Side-chain replacements in a nanobody directed at a C40 family peptidase

The target is a C40 family peptidase from Nesterenkonia.

Target sequence: MVPASTTSESSSGGDGSVVGAAHDGLGTPYVWGGKDASGWDCSGFASWAYAQAGKDIPSNTYAMMDSMEQVSEPSPGDLVIQNGGAHVAIYVGNGQLIGANNPGVGTTMYSLDSPYWQTDMFLTA

Starting nanobody, numbered sequentially along the chain: QVQLVESGGGVVQPGRSLRLSCAASGSVSSLENMGWYRQAPGKQRELVASISIEYGRTNYADSVKGRFTISRDNSKNTMYLQMNSLKPEDTAVYYCYAVPYAYLLLSPEEPGIYWGQGTQVTVSS

The two are predicted to dock like this:
């Protein structure tokens, strides 16, 4: 009865979801200022993943923080702002994030509980 | 490598002020942002305030807006947190942090965030 109106599911299979796009991005190189699948930075990856799901979000963390709704608990697909606003990743469920973290690791999956990535807030579209 | 040394914590009565300092040394030109987190007993570490190094953009937790001010003295590589109108709920260990530009982190072993040792702030009547 209650629709999942907070998630914009545009396909019947899971293709076209933010989480699905995030998984598709794993292994892509980190490129400062990049915004497409040849290489991206953290906010470029996040905005790219959202675009695959038909959603427009800002492509920098500070604009995301200014315009997106903060929530106390993340749902799969929500953004996770980290390290004083310097980083953003996508929550993919089960305590796991996918993010374009830095050139040393590229686009990788990691734990929300990581001691190296201090979580500041969760944002929902 | 960056080293961070906090000072200025202590025990004060509600309504009083403290000024925390964080002196940074080492590869300080590599830093993108700095700021403070705090952790009260039994609570998760939370962002208090941040400042971008290049642009001076600041961000504050809602709970401290209008009472705390972050600032930076570039000539001394020192960051300050002026804490006015202190409340018992401000009691915590305050940790200075610094985040390098992600594009400079070329190996998986490089830290994405540096931490100070922490300084205790206790507000009690």
């Amino acid at each position: 009865m209650v629709p999942a109106s907070t998630t914009s599911e545009s396909s019947s299979g899971g293709d076209g979801s933010v989480v699905g796009a995030a998984h598709d991005g794993l292994g892509t190189p980190y490129v400062w200022g990049g915004k497409d699948a040849s290489g991206w930075d953290c906010s470029g990856f996040a905005s790219w993943a959202y675009a695959q799901a038909g959603k427009d979000i800002p492509s920098n963390t500070y604009a995301m923080m200014d315009s997106m709704e903060q929530v106390s608990e993340p749902s799969p697909g929500d953004l996770v702002i980290q390290n004083g606003g310097a980083h953003v990743a996508i929550y993919v469920g089960n305590g796991q994030l996918i993010g374009a973290n830095n050139p040393g690791v590229g686009t990788t999956m990691y734990s929300l509980d990581s001691p190296y990535w201090q979580t500041d807030m969760f944002l929902t579209a | 490598q960056v080293q961070l040394v906090e000072s200025g914590g202590g025990v004060v009565q509600p309504g009083r002020s403290l000024r925390l300092s964080c002196a940074a040394s080492g590869s300080v030109s590599s830093l993108e942002n700095m700021g403070w987190y705090r952790q009260a007993p039994g609570k998760q570490r939370e962002l208090v305030a941040s400042i971008s190094i290049e642009y001076g953009r600041t961000n504050y937790a809602d709970s401290v807006k209008g009472r705390f001010t972050i600032s930076r003295d570039n000539s001394k590589n020192t960051m300050y947190l002026q804490m006015n109108s202190l409340k018992p709920e401000d009691t915590a260990v305050y940790y200075c942090y610094a985040v390098p530009y992600a594009y400079l982190l070329l190996s998986p072993e490089e830290p994405g965030i540096y931490w100070g040792q922490g300084t205790q702030v206790t507000v009690s009547s």

All structures and effects on binding are computational predictions, not measurements.

Trial 1 puts isoleucine in place of the nanobody's Asn33, methionine in place of Ser50, tyrosine in place of Leu105 and threonine in place of Ile113. In the starting design, the initial reference, Asn33 makes little contact, while Ser50 hydrogen-bonds to target Gly84, Leu105 pairs with the backbone of target Gly104, and Ile113 meets target Asn83. Predicted binding is reduced. Ile33 and Met50 reach target Tyr62, but the loss of those hydrogen bonds and the Asn83 contact may outweigh this.

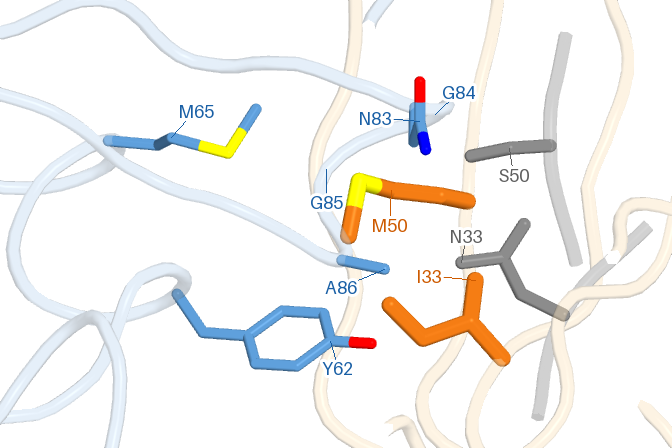
Isoleucine at 33 and methionine at 50 near target Tyr62, Met65 and Gly84, with old side chains gray, new ones orange and target residues blue. These views use one predicted model apiece and draw its polar contacts as dashes; the discussion ignores those that don't recur across predictions.

Trial 2 tests isoleucine in place of Glu32, which grazes target Ala86. The variant ranks worse. Isoleucine only brushes target Trp32, so it may leave nonpolar surface exposed.

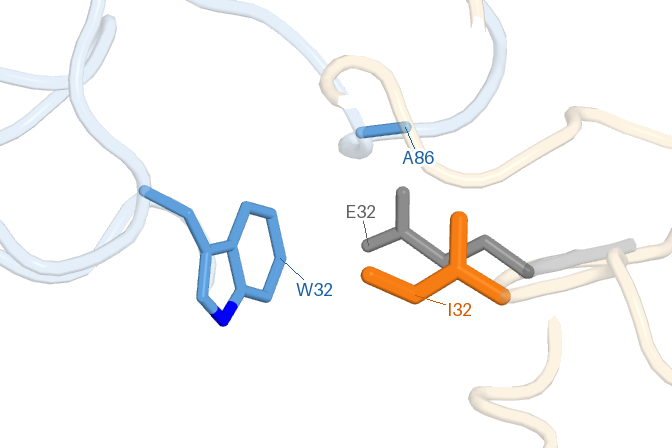
Isoleucine at 32, with target Trp32 and Ala86.

Trial 3 tries aspartate in place of the same Glu32. Predicted binding is essentially unchanged. Aspartate also grazes target Ala86, suggesting that charge or polarity matters more than length.

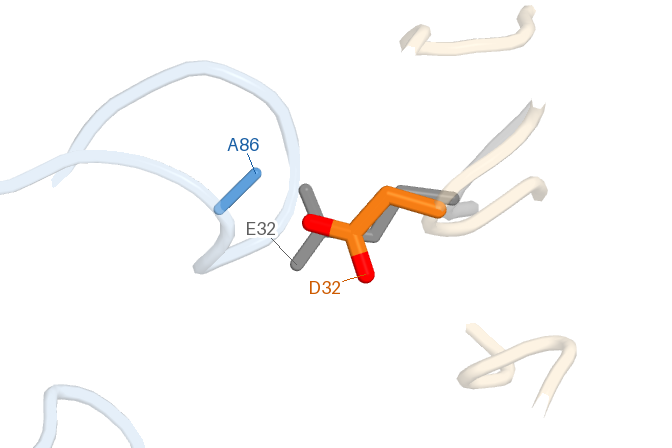
Aspartate at 32, with target Ala86.

Trial 4 introduces aspartate in place of Ser50, threonine in place of Tyr103, glutamine in place of Leu106 and alanine in place of Ser107. The originals touch target Gly84, Trp32, Pro103 and, faintly, Gly104, respectively. The set is predicted to be strongly deleterious. The variant cannot be placed reliably, so contacts offer no explanation.

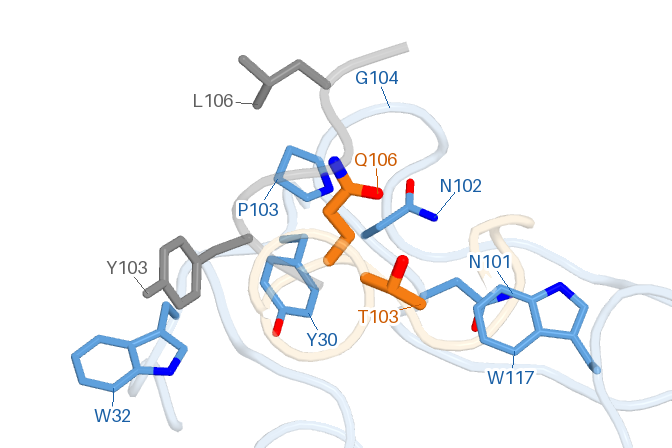
Gln106 and Thr103 overlaid on the earlier pose, near target Trp32 and Pro103.

Trial 5 combines phenylalanine in place of Arg57, Tyr103 and Leu105 with tryptophan in place of Tyr97. These rest against target Tyr62, Trp32, Asn102 and Gly84, respectively. Predicted binding is greatly reduced. The binding mode becomes uncertain, and no single replacement can be blamed.

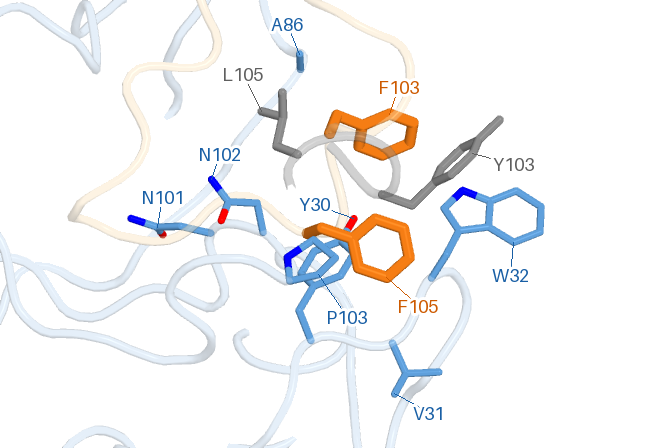
Phe105 and Phe103 overlaid on the earlier pose, near target Trp32 and Asn102.

Trial 6 puts serine in place of Tyr103, which lies against target Trp32. This is predicted to be neutral. Serine keeps the contact, so the aromatic ring appears dispensable.

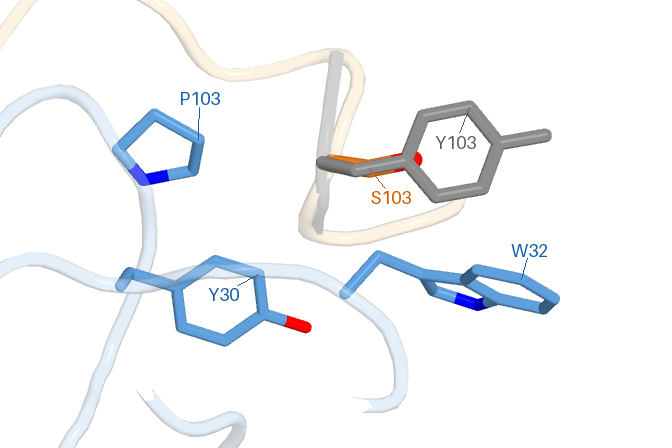
Serine at 103, with target Tyr30, Trp32 and Pro103.

Trial 7 tests proline in place of Ile113, a neighbor of target Asn83. It is predicted to impair binding. Proline retains that contact, but the hydrogen bond from Leu105 to target Gly104 disappears, perhaps because proline constrains the CDR3 loop.

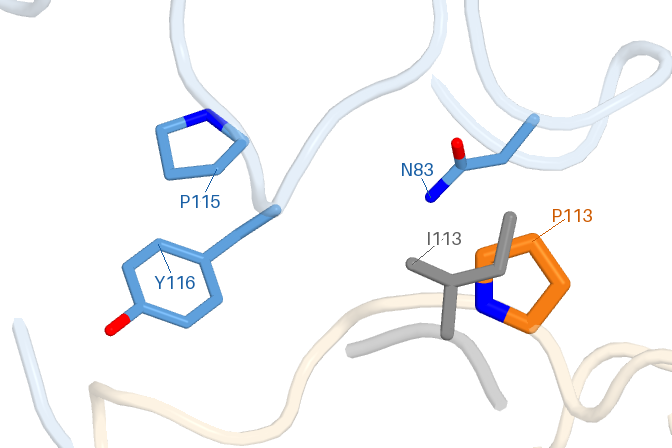
Proline at 113, with target Asn83 and Tyr116.

Trial 8 uses leucine in place of Arg57, tyrosine in place of Leu105 and serine in place of Gly112. Arg57 contacts target Tyr62, Leu105 contacts target Asn102 and Gly104, and Gly112 skims target Asn83. Predicted binding is improved, and this becomes the reference. Leu57 keeps its partner and Tyr105 loosens, while Ser112 touches target Trp117 and hydrogen-bonds to target Asn83 and the Tyr116 backbone. Asn33 also gains a bond to target Gly84. These polar links may help, although no replacement is isolated.

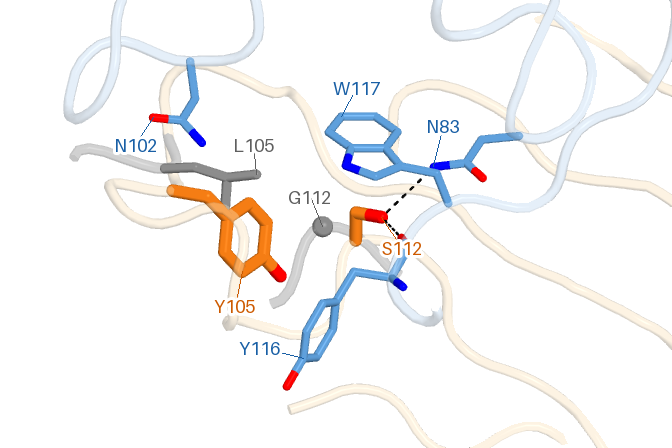
Tyrosine at 105 and serine at 112, with target Asn83, Asn102, Tyr116 and Trp117.

Trial 9 puts histidine in place of Asn33 and Tyr97, proline in place of Val99 and leucine in place of Ala102. Asn33 hydrogen-bonds to target Tyr62 and Gly84, Tyr97 and Val99 cover target Asn83, Gly84 and Ala86, and Ala102 meets target Tyr30. The variant ranks far worse. His33 still forms hydrogen bonds, but Leu102 disengages and Tyr103 leaves target Trp32, suggesting a displaced CDR3.

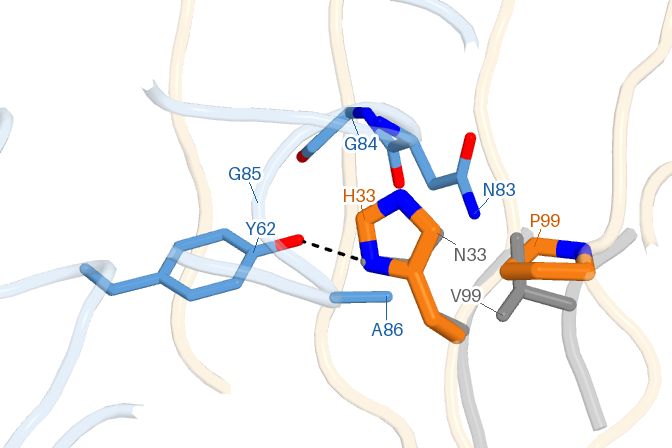
Histidine at 33 and proline at 99, with target Tyr62, Asn83 and Ala86.

Trial 10 introduces phenylalanine in place of Leu57, glycine in place of Ser107 and tryptophan in place of Ile113. Leu57 touches target Tyr62, Ser107 grazes target Asn102 and Val105, and Ile113 touches target Asn83. Affinity is expected to fall sharply. Both aromatics keep these partners, but Gly107 has none, and Glu32, Asn59 and Leu106 of the binder lose contacts. Bulk at 113 may shift the fit.

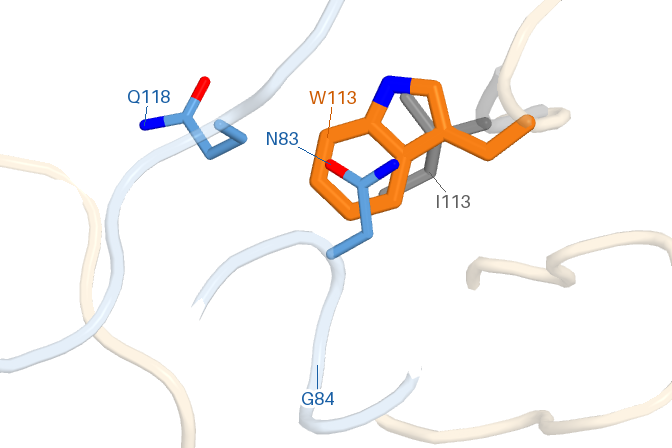
Tryptophan at 113, with target Asn83, Gly84 and Gln118.

Trial 11 tests tryptophan in place of Glu32, which now lies against the target's Trp32. Predicted binding is greatly reduced. No dependable pose emerges, but the result fits a preference for acidic over hydrophobic side chains here.

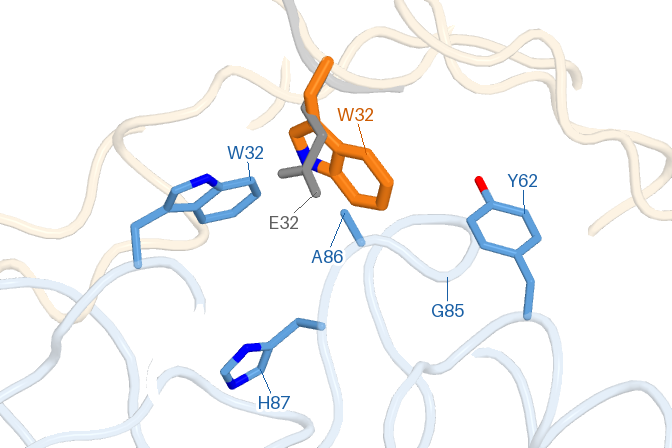
Tryptophan at binder position 32 overlaid on the earlier pose, near target Trp32, Tyr62 and His87.

Trial 12 combines tryptophan in place of Tyr97, asparagine in place of Tyr101, isoleucine in place of Leu106 and aspartate in place of Ser107. The tyrosines contact target Gly84 and Trp32, respectively, Leu106 covers target Pro103 and Gly104, and Ser107 is peripheral. The combination is predicted to impair binding severely. Trp97 adds target Asn83, but Asn101 scarcely reaches target Trp32 and Ile106 keeps only Pro103. Thinner packing may contribute.

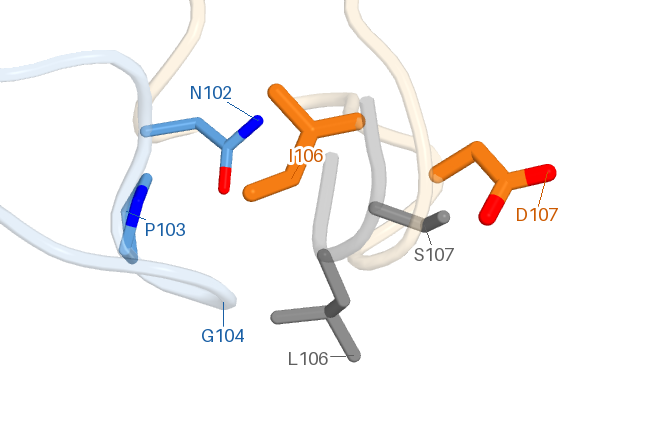
Ile106 and Asp107 near target Asn102, Pro103 and Gly104, with the old binder overlaid on the new pose.

Trial 13 puts threonine in place of Ser50, serine in place of Asn59 and tyrosine in place of Ala102. Ser50 bonds to target Gly84, Asn59 touches target Tyr62 and Met65, and Ala102 meets target Tyr30. The design ranks worse. Thr50 and Ser59 gain hydrogen bonds to target Tyr62 and Asp66, respectively, but Tyr102 disengages and Tyr103 leaves target Trp32. The resemblance to trial 9 suggests that position 102 suits a small residue.

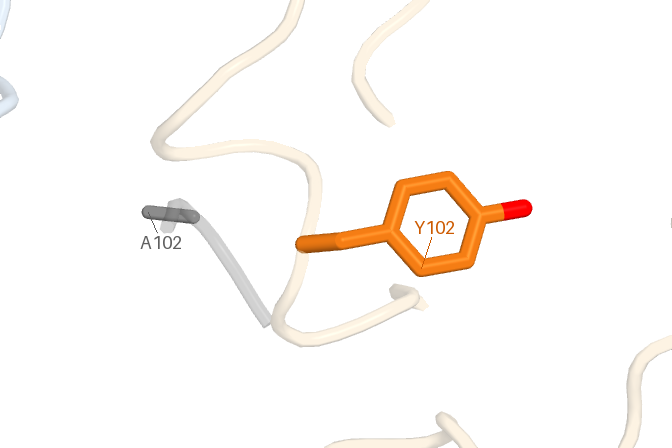
Tyrosine at 102, with the old binder overlaid on the new pose and no target residue close enough to draw.

Trial 14 uses methionine in place of Ser50, arginine in place of Tyr101, isoleucine in place of Tyr103 and histidine in place of Tyr105. Ser50 bonds to target Gly84, Tyr101 and Tyr103 contact target Trp32, and Tyr105 is loosely engaged. The set is predicted to be deleterious. Met50 again trades its hydrogen bond for packing around target Tyr62, Arg101 finds no stable partner, and Ile103 moves to target Pro103. Losing the bond or uncovering target Trp32 could be responsible.

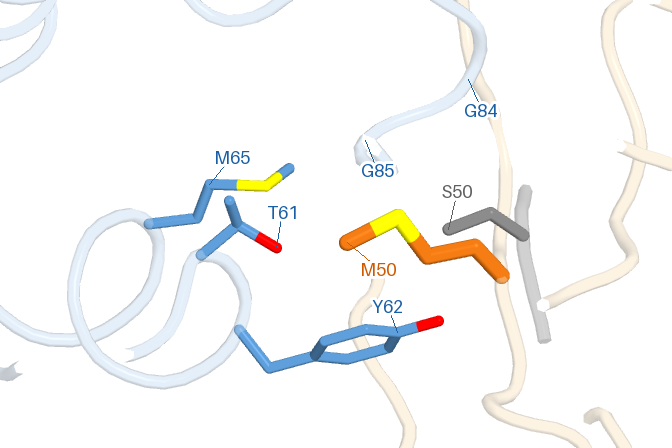
Methionine at 50, with target Tyr62, Met65 and Gly84.

Trial 15 tests leucine in place of Asn33, which hydrogen-bonds to target Tyr62 and the Gly84 backbone. This is expected to reduce affinity. Leucine occupies the same site but cannot form either bond, so the amide probably matters more than filling the space.

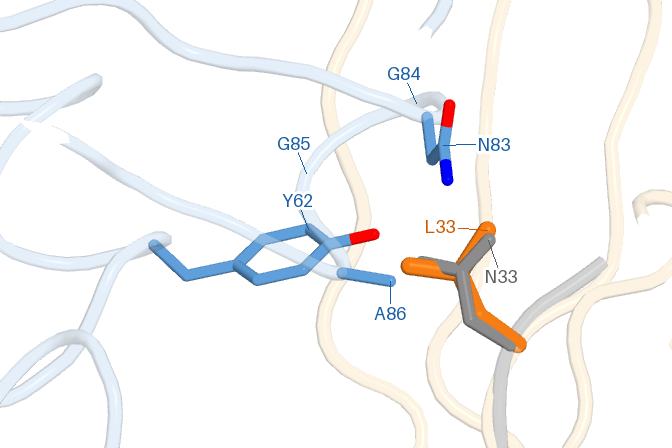
Leucine at 33, with target Tyr62, Gly84 and Ala86.

Trial 16 puts glycine in place of Pro108, which rests on target Val105. The replacement is predicted to be beneficial and enters the reference. Glycine itself makes little contact, but Ser50 and the Ser52 backbone gain hydrogen bonds to target Tyr62. A more flexible CDR3 may let the binder settle differently.

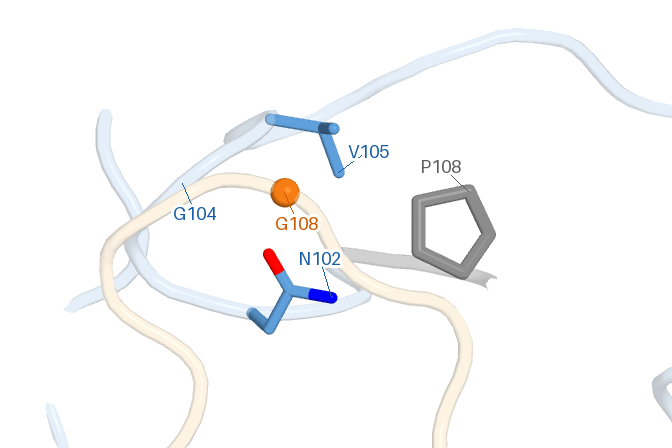
Glycine at 108 near target Asn102, Gly104 and Val105, with the old binder overlaid on the new pose.

Trial 17 introduces tyrosine in place of Leu57, phenylalanine in place of Asn59, asparagine in place of Tyr105 and lysine in place of Ser112. Leu57 and Asn59 touch target Tyr62, the latter also Met65. In this reference, Tyr105 engages target Asn102 and Gly104, and Ser112 has no lasting contact. Predicted binding is improved, and all four are carried forward. Phe59 extends to target Met121, Tyr57 and Asn105 preserve the earlier contacts, and Lys112 stays free. An aromatic ring plausibly suits the tyrosine and methionine patch, though its contribution is not isolated.

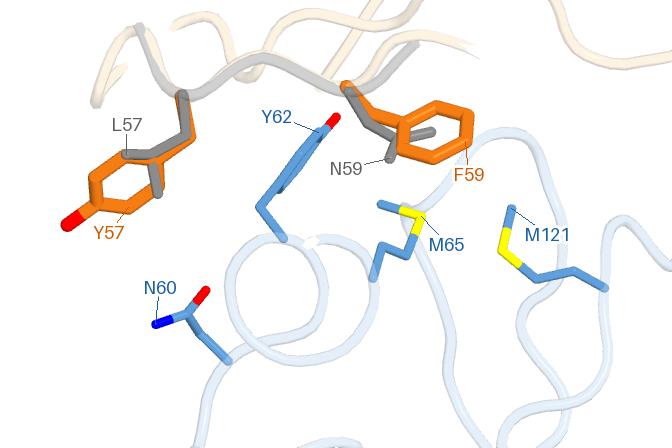
Phenylalanine at 59 and tyrosine at 57, with target Tyr62, Met65 and Met121.

Trial 18 tests tyrosine in place of Ile113, still against target Asn83. The variant ranks worse. Tyrosine keeps that contact and adds target Gln118, so contacts alone do not explain the result.

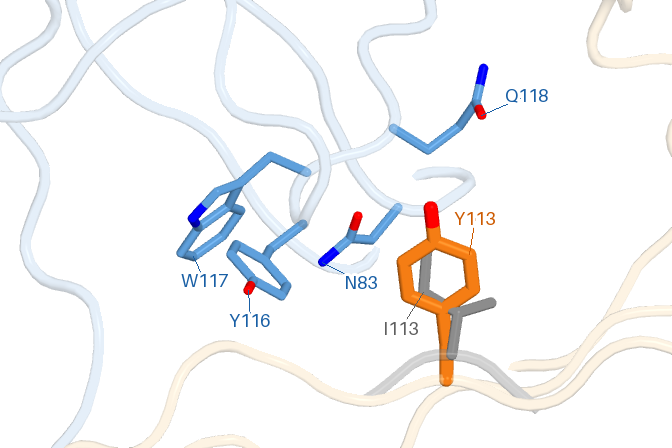
Tyrosine at 113, with target Asn83 and Gln118.

The best design is that of trial 17, with predicted binding far better than at the start. It carries Tyr57, Phe59, Asn105, Gly108 and Lys112.

Final sequence: QVQLVESGGGVVQPGRSLRLSCAASGSVSSLENMGWYRQAPGKQRELVASISIEYGYTFYADSVKGRFTISRDNSKNTMYLQMNSLKPEDTAVYYCYAVPYAYLNLSGEEPKIYWGQGTQVTVSS

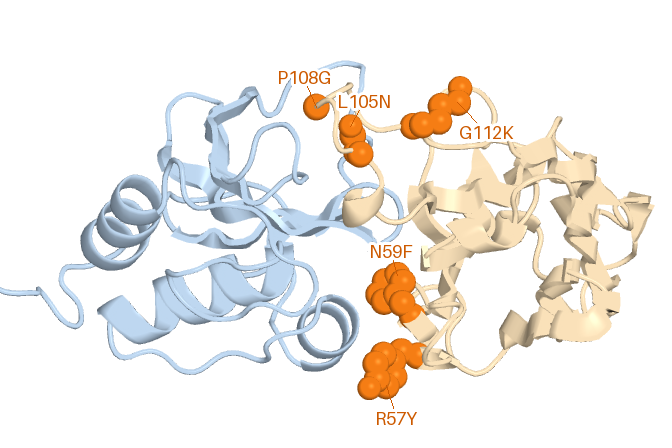
The final complex, with the target pale blue, the binder pale orange and side chains that differ from the start as orange spheres.

The predictions favor a binder that surrounds target Gly84, where the absence of a side chain leaves the backbone accessible, with hydrogen-bonding groups. Binder Asn33, Tyr37, Ser50 and Tyr97 supply these, with Asn33 and Ser50 also bonding to target Tyr62, and Tyr37 to target Asp120. Aromatics at binder positions 57 and 59 appear to suit the patch around target Tyr62, although they arrive with other replacements.

Elsewhere, the favored binder has an acidic residue at 32, tyrosine at 101 against target Trp32, a small residue at 102 against target Tyr30, leucine at 106 against target Pro103, glycine at 108 and isoleucine at 113. Position 103 tolerates serine, and 105 bonds through its backbone with several different side chains. Single replacements argue against hydrophobic residues at 32 and 33 and against proline or tyrosine at 113. Combined replacements argue, less directly, against methionine at 50, tryptophan at 97 and bulk at 102.